# A nanobody against a DNA transformation protein from Oryzomicrobium

The nanobody covered a patch of strands and loops on this Oryzomicrobium DNA transformation protein, where aromatic and aliphatic side chains lay among polar and charged ones. All structures and outcomes described here came from computation, and none was measured in an experiment.

Target sequence: MPDDDLTWLLDRLAPLGRVSARRMFGSRGLYCDGVFFAIYSDGQLYLKADDGNRDDFTRLGLTPLTFQAPSGRVQVLPYYPLPDEAADDDGALWRWCRSAIAAGLRRGRPTPGQRGRHRTATADPT

Starting nanobody: DVQLQESGGGLVQAGGSLRLSCAASGSLSFILAMGWWRQAPGKEREFVARIKFDGSIDLADSVKGRFTISIDSAENTLALQMNRLKPEDTAVYYCFADWDRKYWGQGTQVTVSS

The two are predicted to dock like this:
Amino acid sequence: MPDDDLTWLLDRLAPLGRVSARRMFGSRGLYCDGVFFAIYSDGQLYLKADDGNRDDFTRLGLTPLTFQAPSGRVQVLPYYPLPDEAADDDGALWRWCRSAIAAGLRRGRPTPGQRGRHRTATADPT
Amino acid sequence: DVQLQESGGGLVQAGGSLRLSCAASGSLSFILAMGWWRQAPGKEREFVARIKFDGSIDLADSVKGRFTISIDSAENTLALQMNRLKPEDTAVYYCFADWDRKYWGQGTQVTVSS
């Protein structure tokens, strides 16, 4: 059951901090202490990446999350599959997830006031 | 291609409630945002609410505390719960979905009488 697998994953992640999952469209978003760091979809964990950690994933031959938008156009999102070494090794799992959390922190944790305006907001509907 | 179908519009007395739904054809996986805009007669289309890829929610100031946006467990249905409706909420409400560009529904009329 997908929910059972996610529950098990959340148990394994508990040492990182207050880890929670929130429902997203066809997936779940994972947060640690309010920082969005991963997507869980179809039994697979995808970790947030940016310029600071991307090379760690590509060095392993991993490719970013890619899907076809309804227009037919291929989109690439800056999220990478959890490396296989983390499947049976909690230490590896925590290291990779901490890398993703760091990427989330660099993007800017929402704070009251004037920070956090960046990157994806330019696709404004107006 | 994606199609969006709004429902739940209608006529309601001021102070009342309505629940709008938006059903999407196909998967919503990895959508950047989904939400609602509205357009009153003679006015420009204005943002109402959206839920973004990272789960965060934006609400227009005029609806904060009164409107709630959510995605139901079916994954392909967006909902807008509208409480304590006012005559100025009268508008056509459009569902949108944002991937590589914005996809729009046909709109559903909400009329709030005094």
């Amino acid at each position: 059951m997908p929910d059972d697998d996610l529950t098990w994953l959340l148990d394994r992640l508990a040492p990182l901090g207050r880890v929670s999952a929130r429902r997203m469209f066809g997936s779940r978003g994972l947060y640690c202490d309010g920082v969005f760091f991963a997507i869980y979809s179809d039994g697979q964990l995808y970790l947030k990446a940016d310029d600071g950690n991307r090379d760690d994933f590509t060095r392993l031959g991993l490719t970013p999350l890619t899907f076809q938008a309804p227009s037919g156009r291929v989109q690439v999102l800056p999220y990478y599959p959890l490396p296989d070494e983390a499947a049976d090794d909690d230490g590896a799992l925590w290291r990779w997830c901490r890398s993703a959390i760091a990427a989330g922190l660099r993007r800017g944790r929402p704070t009251p006031g004037q920070r956090g305006r960046h990157r994806t907001a330019t696709a404004d509907p107006t | 291609d994606v199609q969006l179908q709004e429902s739940g519009g209608g006529l309601v007395q001021a102070g009342g409630s309505l629940r709008l739904s938006c059903a999407a054809s196909g998967s919503l996986s990895f959508i950047l945002a989904m939400g609602w805009w509205r357009q009153a007669p003679g006015k420009e289309r204005e943002f109402v609410a959206r839920i973004k890829f990272d789960g965060s929610i934006d609400l227009a100031d005029s609806v904060k505390g009164r409107f709630t946006i959510s995605i139901d467990s079916a994954e392909n249905t967006l909902a807008l719960q509208m409480n304590r409706l006012k005559p100025e909420d009268t508008a056509v409400y459009y569902c949108f979905a944002d991937w590589d560009r914005k996809y729009w529904g046909q709109g559903t009329q909400v009329t709030v009488s005094s």

Numbering runs sequentially along each chain, without an antibody scheme. Every change was made in the binder, whose three binding loops are CDR1, CDR2 and CDR3. Each trial modified the best design so far, called the reference, and was compared with it.

## Trial 1

The changes were phenylalanine 30 to isoleucine, phenylalanine 53 to leucine, aspartate 54 to tyrosine and arginine 101 to valine. Phe30 in CDR1 had rested against the target's Ser41, Leu65, Phe67 and Leu77. In CDR2, Phe53 had met the target's Ile39, Leu77 and Tyr79, and Asp54 its Tyr31 and Phe36. Arg101 in CDR3 had grazed the target's Ser71.

The set was predicted to be harmful, and no reliable pose emerged. Shrinking both phenylalanines may have left hydrophobic surface poorly covered.

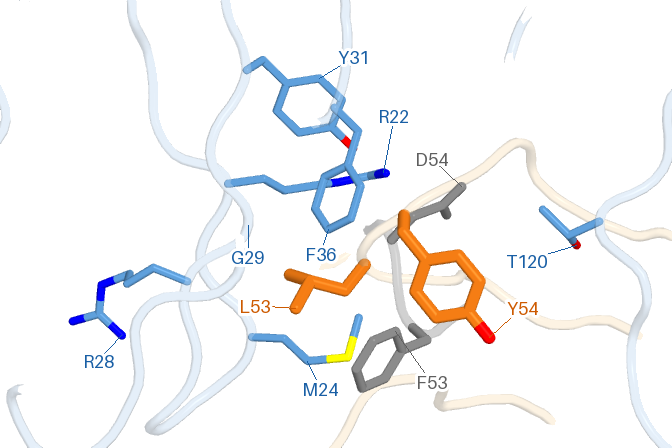
Phenylalanine 53 to leucine and aspartate 54 to tyrosine near the target's Met24, Tyr31 and Phe36, with old side chains gray, new ones orange and target residues blue. Here and below, any dashes link polar atoms that lie close in one sampled model; the text counts only contacts that most of the models share.

## Trial 2

CDR1 took leucine 28 to alanine, isoleucine 31 to valine and leucine 32 to serine, alongside aspartate 54 to phenylalanine. Leu28 and Ile31 had flanked the target's Phe25, Leu32 had brushed its Leu77, and Asp54's backbone had hydrogen-bonded to its Tyr31.

The prediction was again harmful. Without a dependable complex, thinner CDR1 packing and added bulk at 54 both remained possible causes.

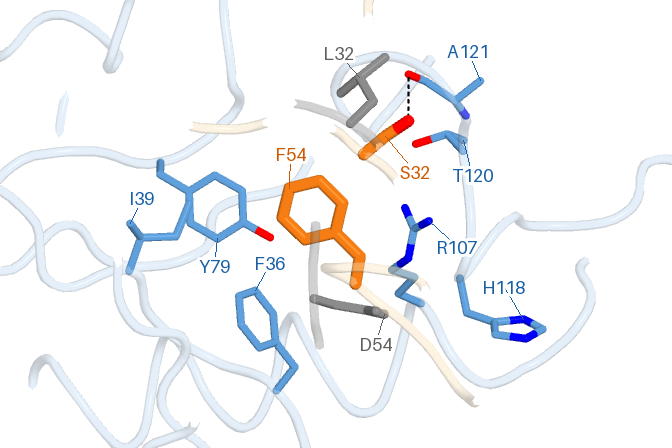
Aspartate 54 to phenylalanine and leucine 32 to serine, with the target's Phe36, Ile39, Tyr79 and Arg107.

## Trial 3

This trial combined serine 29 to alanine, phenylalanine 30 to leucine, lysine 52 to glutamate and lysine 102 to glutamate. Only Phe30 had made substantial contact, around the target's Leu65 and Phe67.

These changes were predicted to be harmful and left the binder's placement uncertain. Leucine may not have replaced the ring's broad face, though the charge reversals could also have mattered.

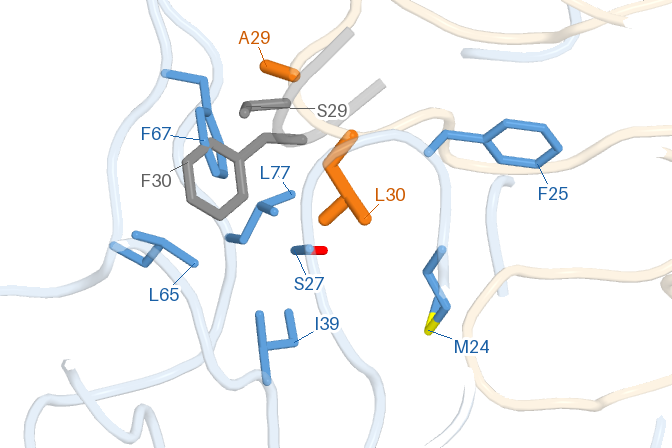
Phenylalanine 30 to leucine and serine 29 to alanine, with the target's Phe25, Leu65, Phe67 and Leu77.

## Trial 4

The changes were serine 29 to lysine and phenylalanine 53 to methionine. Ser29 had only skimmed the target's Gly26 and Phe67, while Phe53 had lain against its Ile39, Leu77 and Tyr79.

The pair was predicted to be very helpful and became the reference. Lys29 lay along the target's Gly26 and formed a salt bridge with its Asp42. Met53 kept the ring's partners and added the target's Met24, and Trp99 gained a backbone hydrogen bond to its Gln75. A long cation reaching an acid and a flexible chain fitting an uneven hydrophobic surface were both plausible contributors.

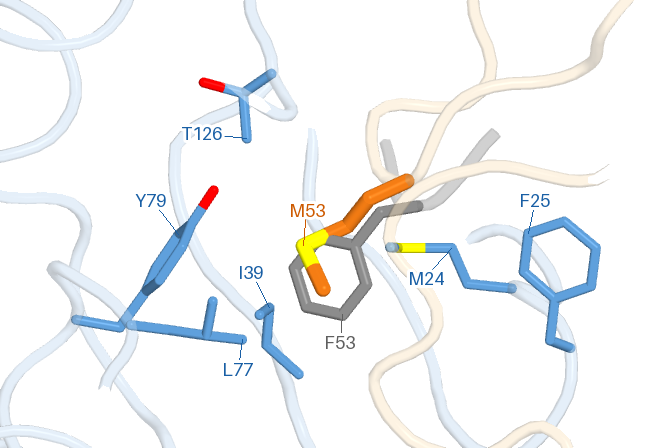
Phenylalanine 53 to methionine among the target's Met24, Ile39, Leu77 and Tyr79.

## Trial 5

Next came leucine 28 to isoleucine, lysine 29 to serine, phenylalanine 30 to serine and tryptophan 99 to isoleucine. The first three had engaged the target's Phe25, Asp42 and Leu65 region respectively, and Trp99 in CDR3 its Phe67 and Pro70.

The result was predicted to be very harmful, with no trustworthy pose. Removing a salt bridge and both rings probably stripped away too much of the interface.

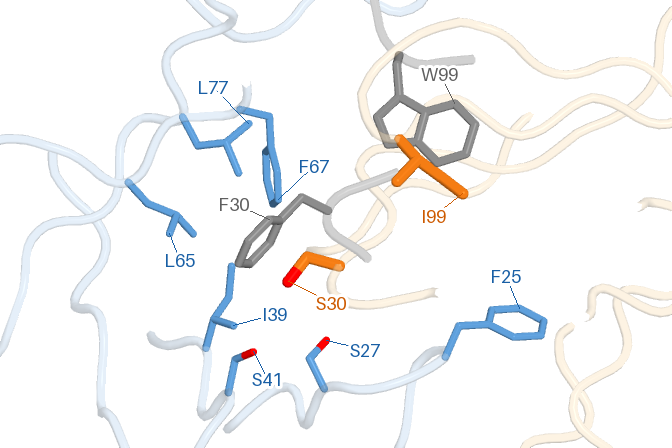
Phenylalanine 30 to serine and tryptophan 99 to isoleucine, with the target's Ser41, Leu65, Phe67 and Leu77.

## Trial 6

CDR3 received tryptophan 99 to phenylalanine and arginine 101 to lysine. Trp99 had covered the target's Phe67 and Pro70, and Arg101 had scarcely reached its Ser71.

The pair was predicted to be harmless, making no real difference, and was not kept. Phe99 preserved the packing and backbone hydrogen bond, while Lys101 had no lasting partner. The smaller ring apparently sufficed.

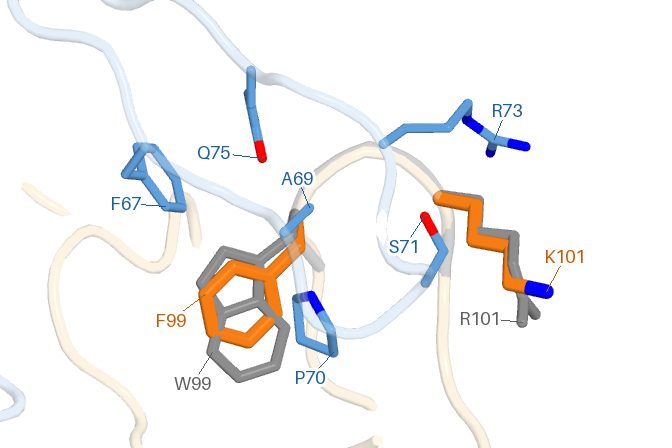
Tryptophan 99 to phenylalanine and arginine 101 to lysine, with the target's Phe67, Pro70, Ser71 and Arg73.

## Trial 7

The changes were isoleucine 31 to valine, arginine 50 to valine, aspartate 58 to asparagine and tyrosine 103 to phenylalanine. Ile31 had touched the target's Phe25, and Tyr103 in CDR3 had met its Pro70 and hydrogen-bonded to its Ser71 backbone. Arg50 and Asp58 in CDR2 had lacked steady partners.

Predicted to be helpful, all four entered the reference. Val31 still met the target's Phe25, Val50 reached its Thr126, and Phe103 lay against its Pro70 and Ser71. Asn58 stayed free. Lys29 gained a hydrogen bond to the target's Ser41, while some packing elsewhere lapsed. The tyrosine hydroxyl seemed dispensable, but no single change could be credited.

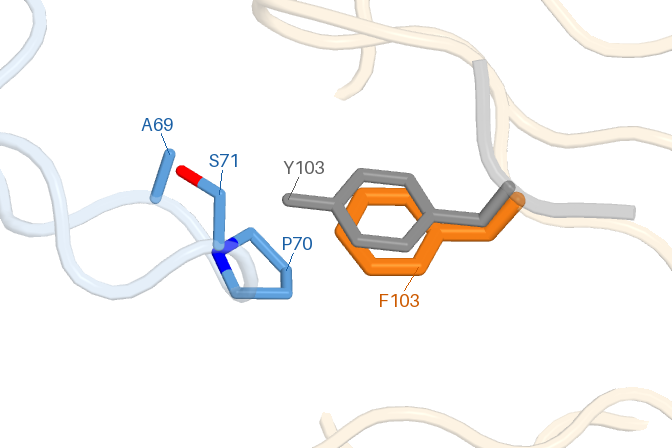
Tyrosine 103 to phenylalanine beside the target's Ala69, Pro70 and Ser71.

## Trial 8

Aspartate 54 to glycine accompanied phenylalanine 96 to histidine. Besides meeting the target's Tyr31 and Phe36, Asp54 had by now formed a salt bridge with its Arg107. Phe96 in CDR3 had touched the target's Thr126.

This combination was predicted to be harmful. Gly54 kept only the backbone hydrogen bond, and His96 lost contact. Met53 picked up the target's Phe36, but probably could not offset the missing charge pair.

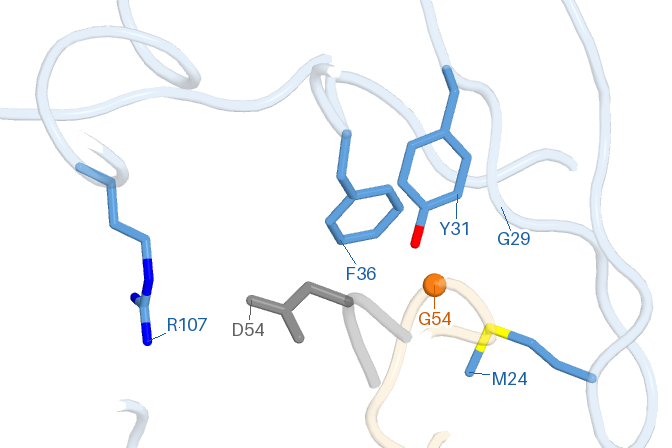
Aspartate 54 to glycine near the target's Tyr31, Phe36 and Arg107.

## Trial 9

The changes were lysine 52 to arginine, methionine 53 to phenylalanine, arginine 101 to glutamate and phenylalanine 103 to tyrosine. Lys52 had been marginal, Met53 had met the target's Met24, Ile39 and Tyr79, Arg101 had sat near its like-charged Arg73, and Phe103 had covered its Pro70.

Together they were predicted to be very harmful. Yet Glu101 formed a salt bridge with the target's Arg73, and Tyr103 regained its hydrogen bond. Phe53 traded the target's Met24 for Leu77, which Leu32 released. The rigid ring may have fitted less well, but the contacts did not explain so large a drop.

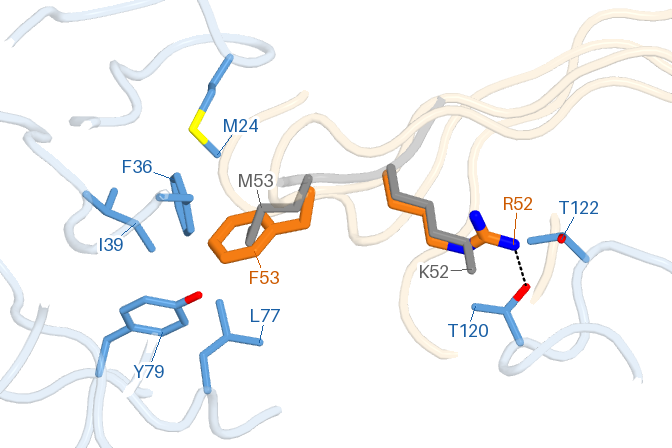
Methionine 53 to phenylalanine and lysine 52 to arginine, with the target's Met24, Ile39, Leu77 and Tyr79.

## Trial 10

CDR1 took leucine 28 to isoleucine and phenylalanine 30 to arginine. Leu28 had leaned on the target's Phe25, and Phe30 on its Ser41, Leu65, Phe67 and Leu77.

A very harmful effect was predicted, and the complex could not be modelled reliably. Burying a charge in that largely hydrophobic site would probably be costly, though isoleucine's different branching could have contributed.

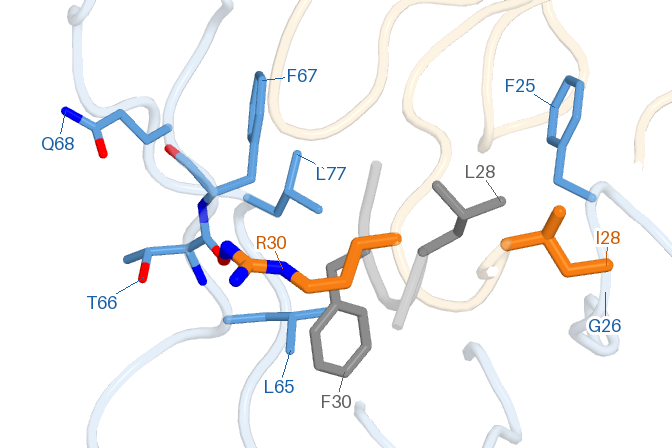
Phenylalanine 30 to arginine and leucine 28 to isoleucine, with the target's Phe25, Leu65, Phe67 and Leu77.

## Trial 11

The changes were aspartate 100 to lysine and arginine 101 to tyrosine. Asp100 in CDR3 had hydrogen-bonded to the target's Ser71 and paired with its Arg73, which Arg101 also approached.

They were predicted to be very harmful, giving no convincing pose. Lysine at 100 probably turned an attraction into a repulsion.

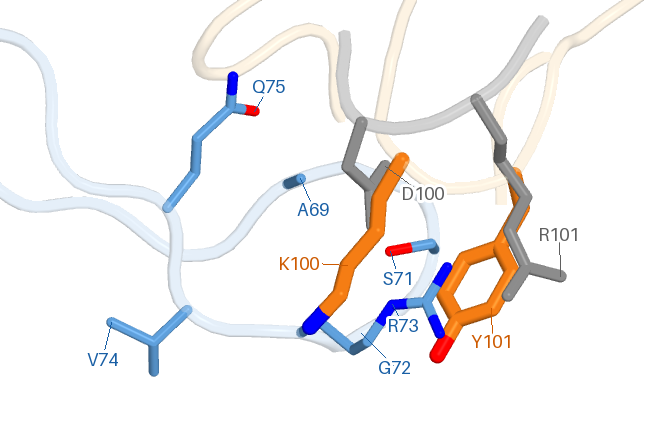
Aspartate 100 to lysine and arginine 101 to tyrosine, overlaid on the earlier pose near the target's Ser71, Arg73 and Gln75.

## Trial 12

This trial joined lysine 29 to arginine, valine 31 to proline, arginine 101 to glutamate and phenylalanine 103 to tyrosine. In order, the old residues had lain by the target's Ser41 and Asp42, Phe25, Arg73, and Pro70 and Ser71.

The outcome was predicted to be very harmful, and the pose was unresolved. Proline may have distorted CDR1, but the changes at 101 and 103, shared with trial 9, were also suspects.

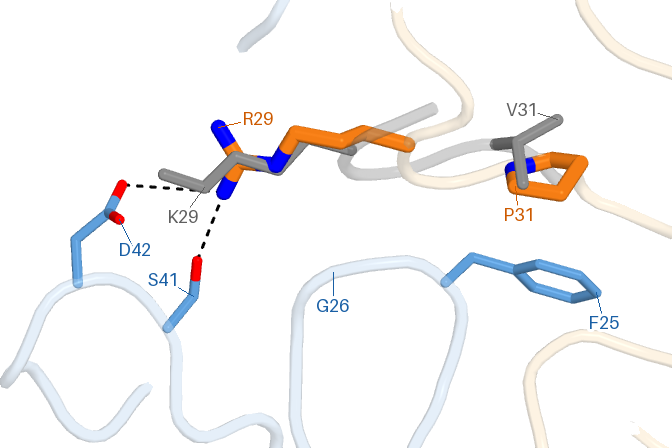
Lysine 29 to arginine and valine 31 to proline, with the target's Phe25, Ser41 and Asp42.

## Trial 13

Leucine 28 to histidine came with phenylalanine 103 to threonine. Leu28 had contacted the target's Phe25, and Phe103 its Pro70 and Ser71.

The prediction marked them as very harmful, with no settled placement. More polar side chains probably suited these nonpolar contacts poorly.

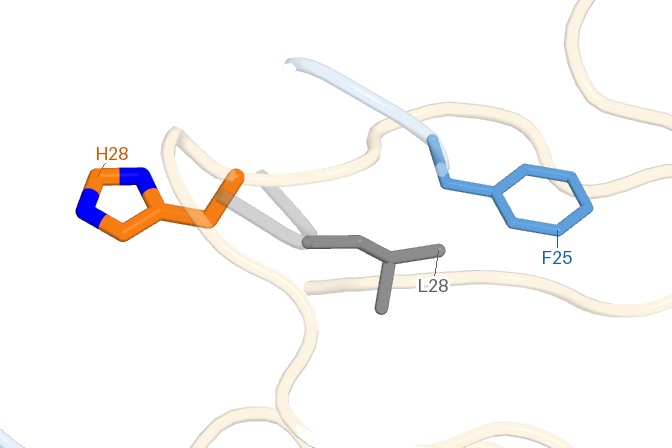
Leucine 28 to histidine beside the target's Phe25.

## Trial 14

The changes were leucine 28 to isoleucine, lysine 29 to glycine, leucine 32 to phenylalanine and aspartate 98 to glycine. Leu28 had met the target's Phe25, Lys29 its Ser41 and Asp42, and Leu32 its Leu77. Asp98 in CDR3 had grazed the target's Thr126.

This set was predicted to be very harmful. The binder shifted, with Ile28 still on the target's Phe25 and Phe32 spreading across its Ile39, Phe67, Leu77 and Tyr79. Gly29 lost lysine's polar bonds, and Asp54 left the target's Tyr31. The extra packing apparently could not repay those losses.

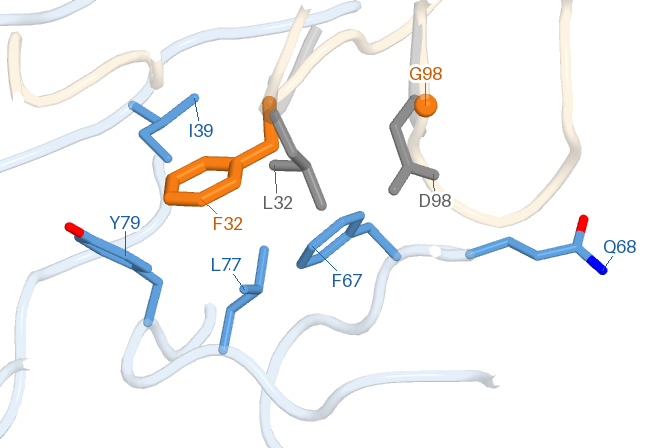
Leucine 32 to phenylalanine and aspartate 98 to glycine, overlaid near the target's Ile39, Phe67, Leu77 and Tyr79.

## Trial 15

Here the changes were leucine 28 to glutamate, phenylalanine 96 to tyrosine, aspartate 100 to glycine and arginine 101 to tyrosine. Leu28 had touched the target's Phe25, Phe96 its Thr126, and Asp100 its Ser71 and Arg73, with Arg101 nearby.

These too were predicted to be very harmful, and no credible complex resulted. Charging a hydrophobic contact while deleting Asp100's carboxylate probably weakened both CDR1 and CDR3 contacts.

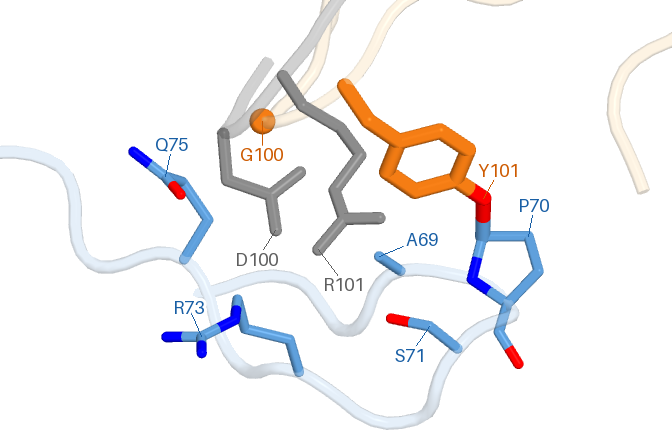
Aspartate 100 to glycine and arginine 101 to tyrosine, with the target's Pro70, Ser71, Arg73 and Gln75.

## Trial 16

Leucine 32 to tyrosine was paired with aspartate 54 to glycine. Leu32 had rested on the target's Leu77, and Asp54 had engaged its Tyr31, Phe36 and Arg107.

The pair was predicted to be harmful. The pose moved, Tyr32 gained no new partner, and Met53 exchanged the target's Tyr79 for Phe36. Gly54 again lacked the salt bridge, a loss shared with trial 8 and a likely cause.

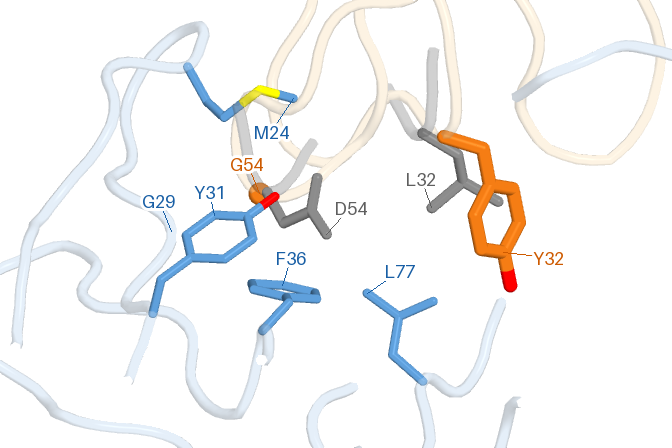
Aspartate 54 to glycine and leucine 32 to tyrosine, overlaid near the target's Tyr31, Phe36 and Leu77.

## Trial 17

The changes were lysine 52 to arginine and tryptophan 99 to phenylalanine. Lys52 had just reached the target's Met24 and Thr126, and Trp99 had covered its Phe67, Ala69 and Pro70.

This pairing was predicted to be helpful and became the reference. Phe99 retained the target's Phe67 and Pro70 and made a backbone hydrogen bond to its Gln75, while Arg52 had no stable contact. The smaller ring may have seated the loop better, but its unremarkable showing in trial 6 suggested that any benefit depended on the accompanying residues.

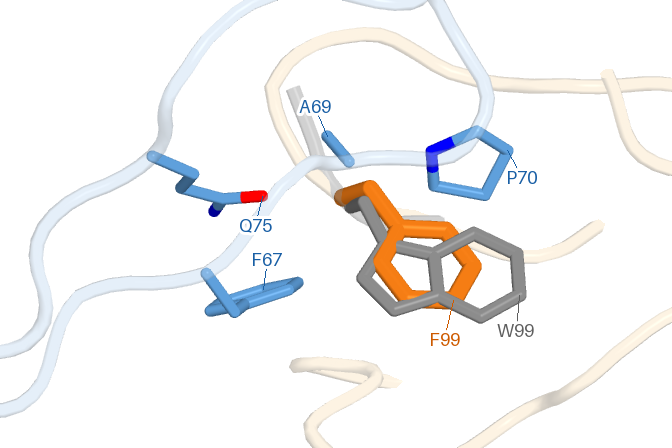
Tryptophan 99 to phenylalanine, with the target's Phe67, Ala69, Pro70 and Gln75.

## Trial 18

Alanine 33 to tyrosine was combined with aspartate 100 to threonine. Ala33 in CDR1 had lacked a steady partner, whereas Asp100 had hydrogen-bonded to the target's Ser71 and, through backbone, its Gln75.

The changes were predicted to be very harmful, leaving the pose in doubt. Threonine may have been a poor substitute for the carboxylate, or tyrosine may have crowded CDR1.

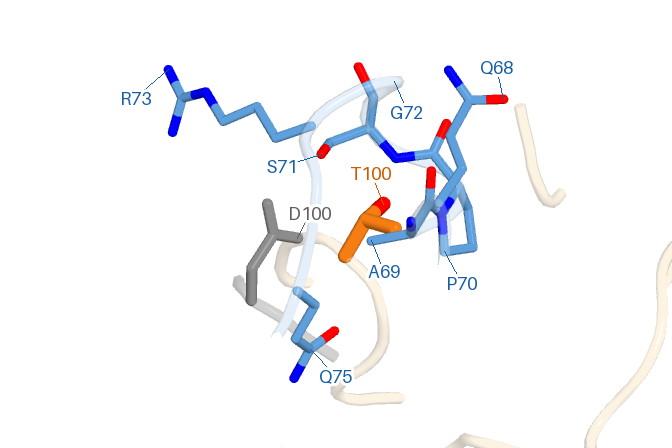
Aspartate 100 to threonine, overlaid on the earlier pose near the target's Ser71, Arg73 and Gln75.

## Trial 19

The changes were serine 27 to glycine, phenylalanine 30 to tyrosine, glycine 55 to glutamine and phenylalanine 99 to arginine. Ser27 and Gly55 had been peripheral, Phe30 had occupied the target's Leu65 site, and Phe99 had covered its Phe67 and Pro70.

The combination was predicted to be very harmful. In a shifted pose, Tyr30 made wider contacts and took over Lys29's hydrogen bond to the target's Ser41. Arg99 met the target's Gln75 and Leu77, but it left Pro70, as did the binder's Asp1 and Val2. Losing that loop probably outweighed the gains.

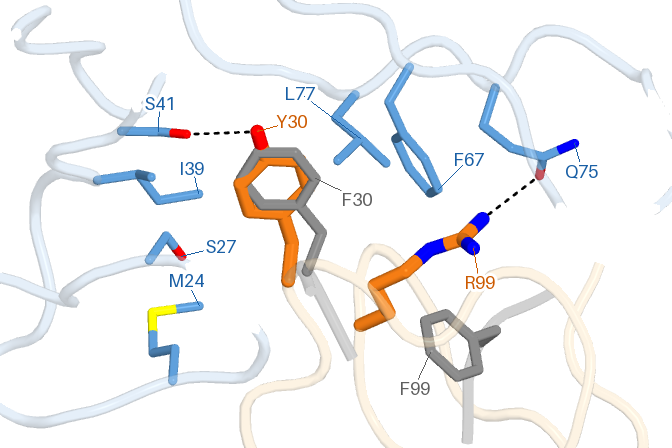
Phenylalanine 30 to tyrosine and phenylalanine 99 to arginine, with the target's Ser41, Phe67, Gln75 and Leu77.

## The best design and what the target wanted

The best design came from trial 17, carried the changes of trials 4, 7 and 17, and was predicted to be far better than the start, with a confidently modelled interface.

Final nanobody: DVQLQESGGGLVQAGGSLRLSCAASGSLKFVLAMGWWRQAPGKEREFVAVIRMDGSINLADSVKGRFTISIDSAENTLALQMNRLKPEDTAVYYCFADFDRKFWGQGTQVTVSS

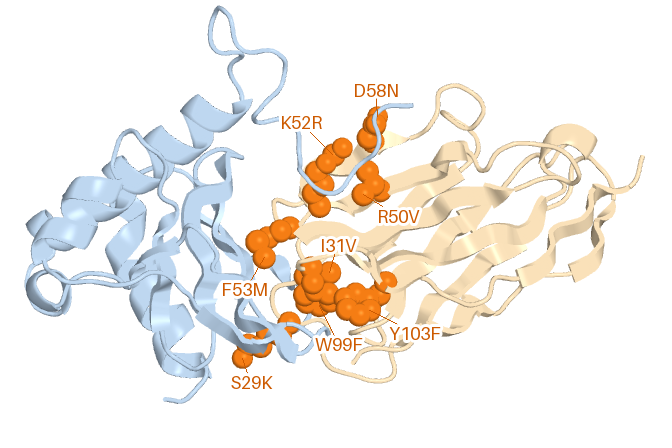
The final complex, with the target pale blue, the binder pale orange and side chains that differ from the start as orange spheres.

The predictions favored hydrophobic side chains around the target's Phe25, supplied by the binder's Leu28, Val31, Met34 and Ile71. They favored phenylalanine at 30 against the target's Leu65, Phe67 and Leu77, and flexible methionine at 53 against its Met24, Phe36, Ile39 and Tyr79. The target's Pro70 loop suited aromatic rings at binder positions 99 and 103.

Around that core, the predictions favored lysine at 29 for the target's Ser41 and Asp42, aspartate at 54 for its Arg107, and aspartate at 100 for its Ser71. Every variant that replaced the binder's Leu28, Phe30, Asp54 or Asp100 fared worse, although always with other changes present. The predictions argued against charges on the hydrophobic patches, against removing the polar anchors, and against bulkier residues that gained contacts while the binder slid from its pose.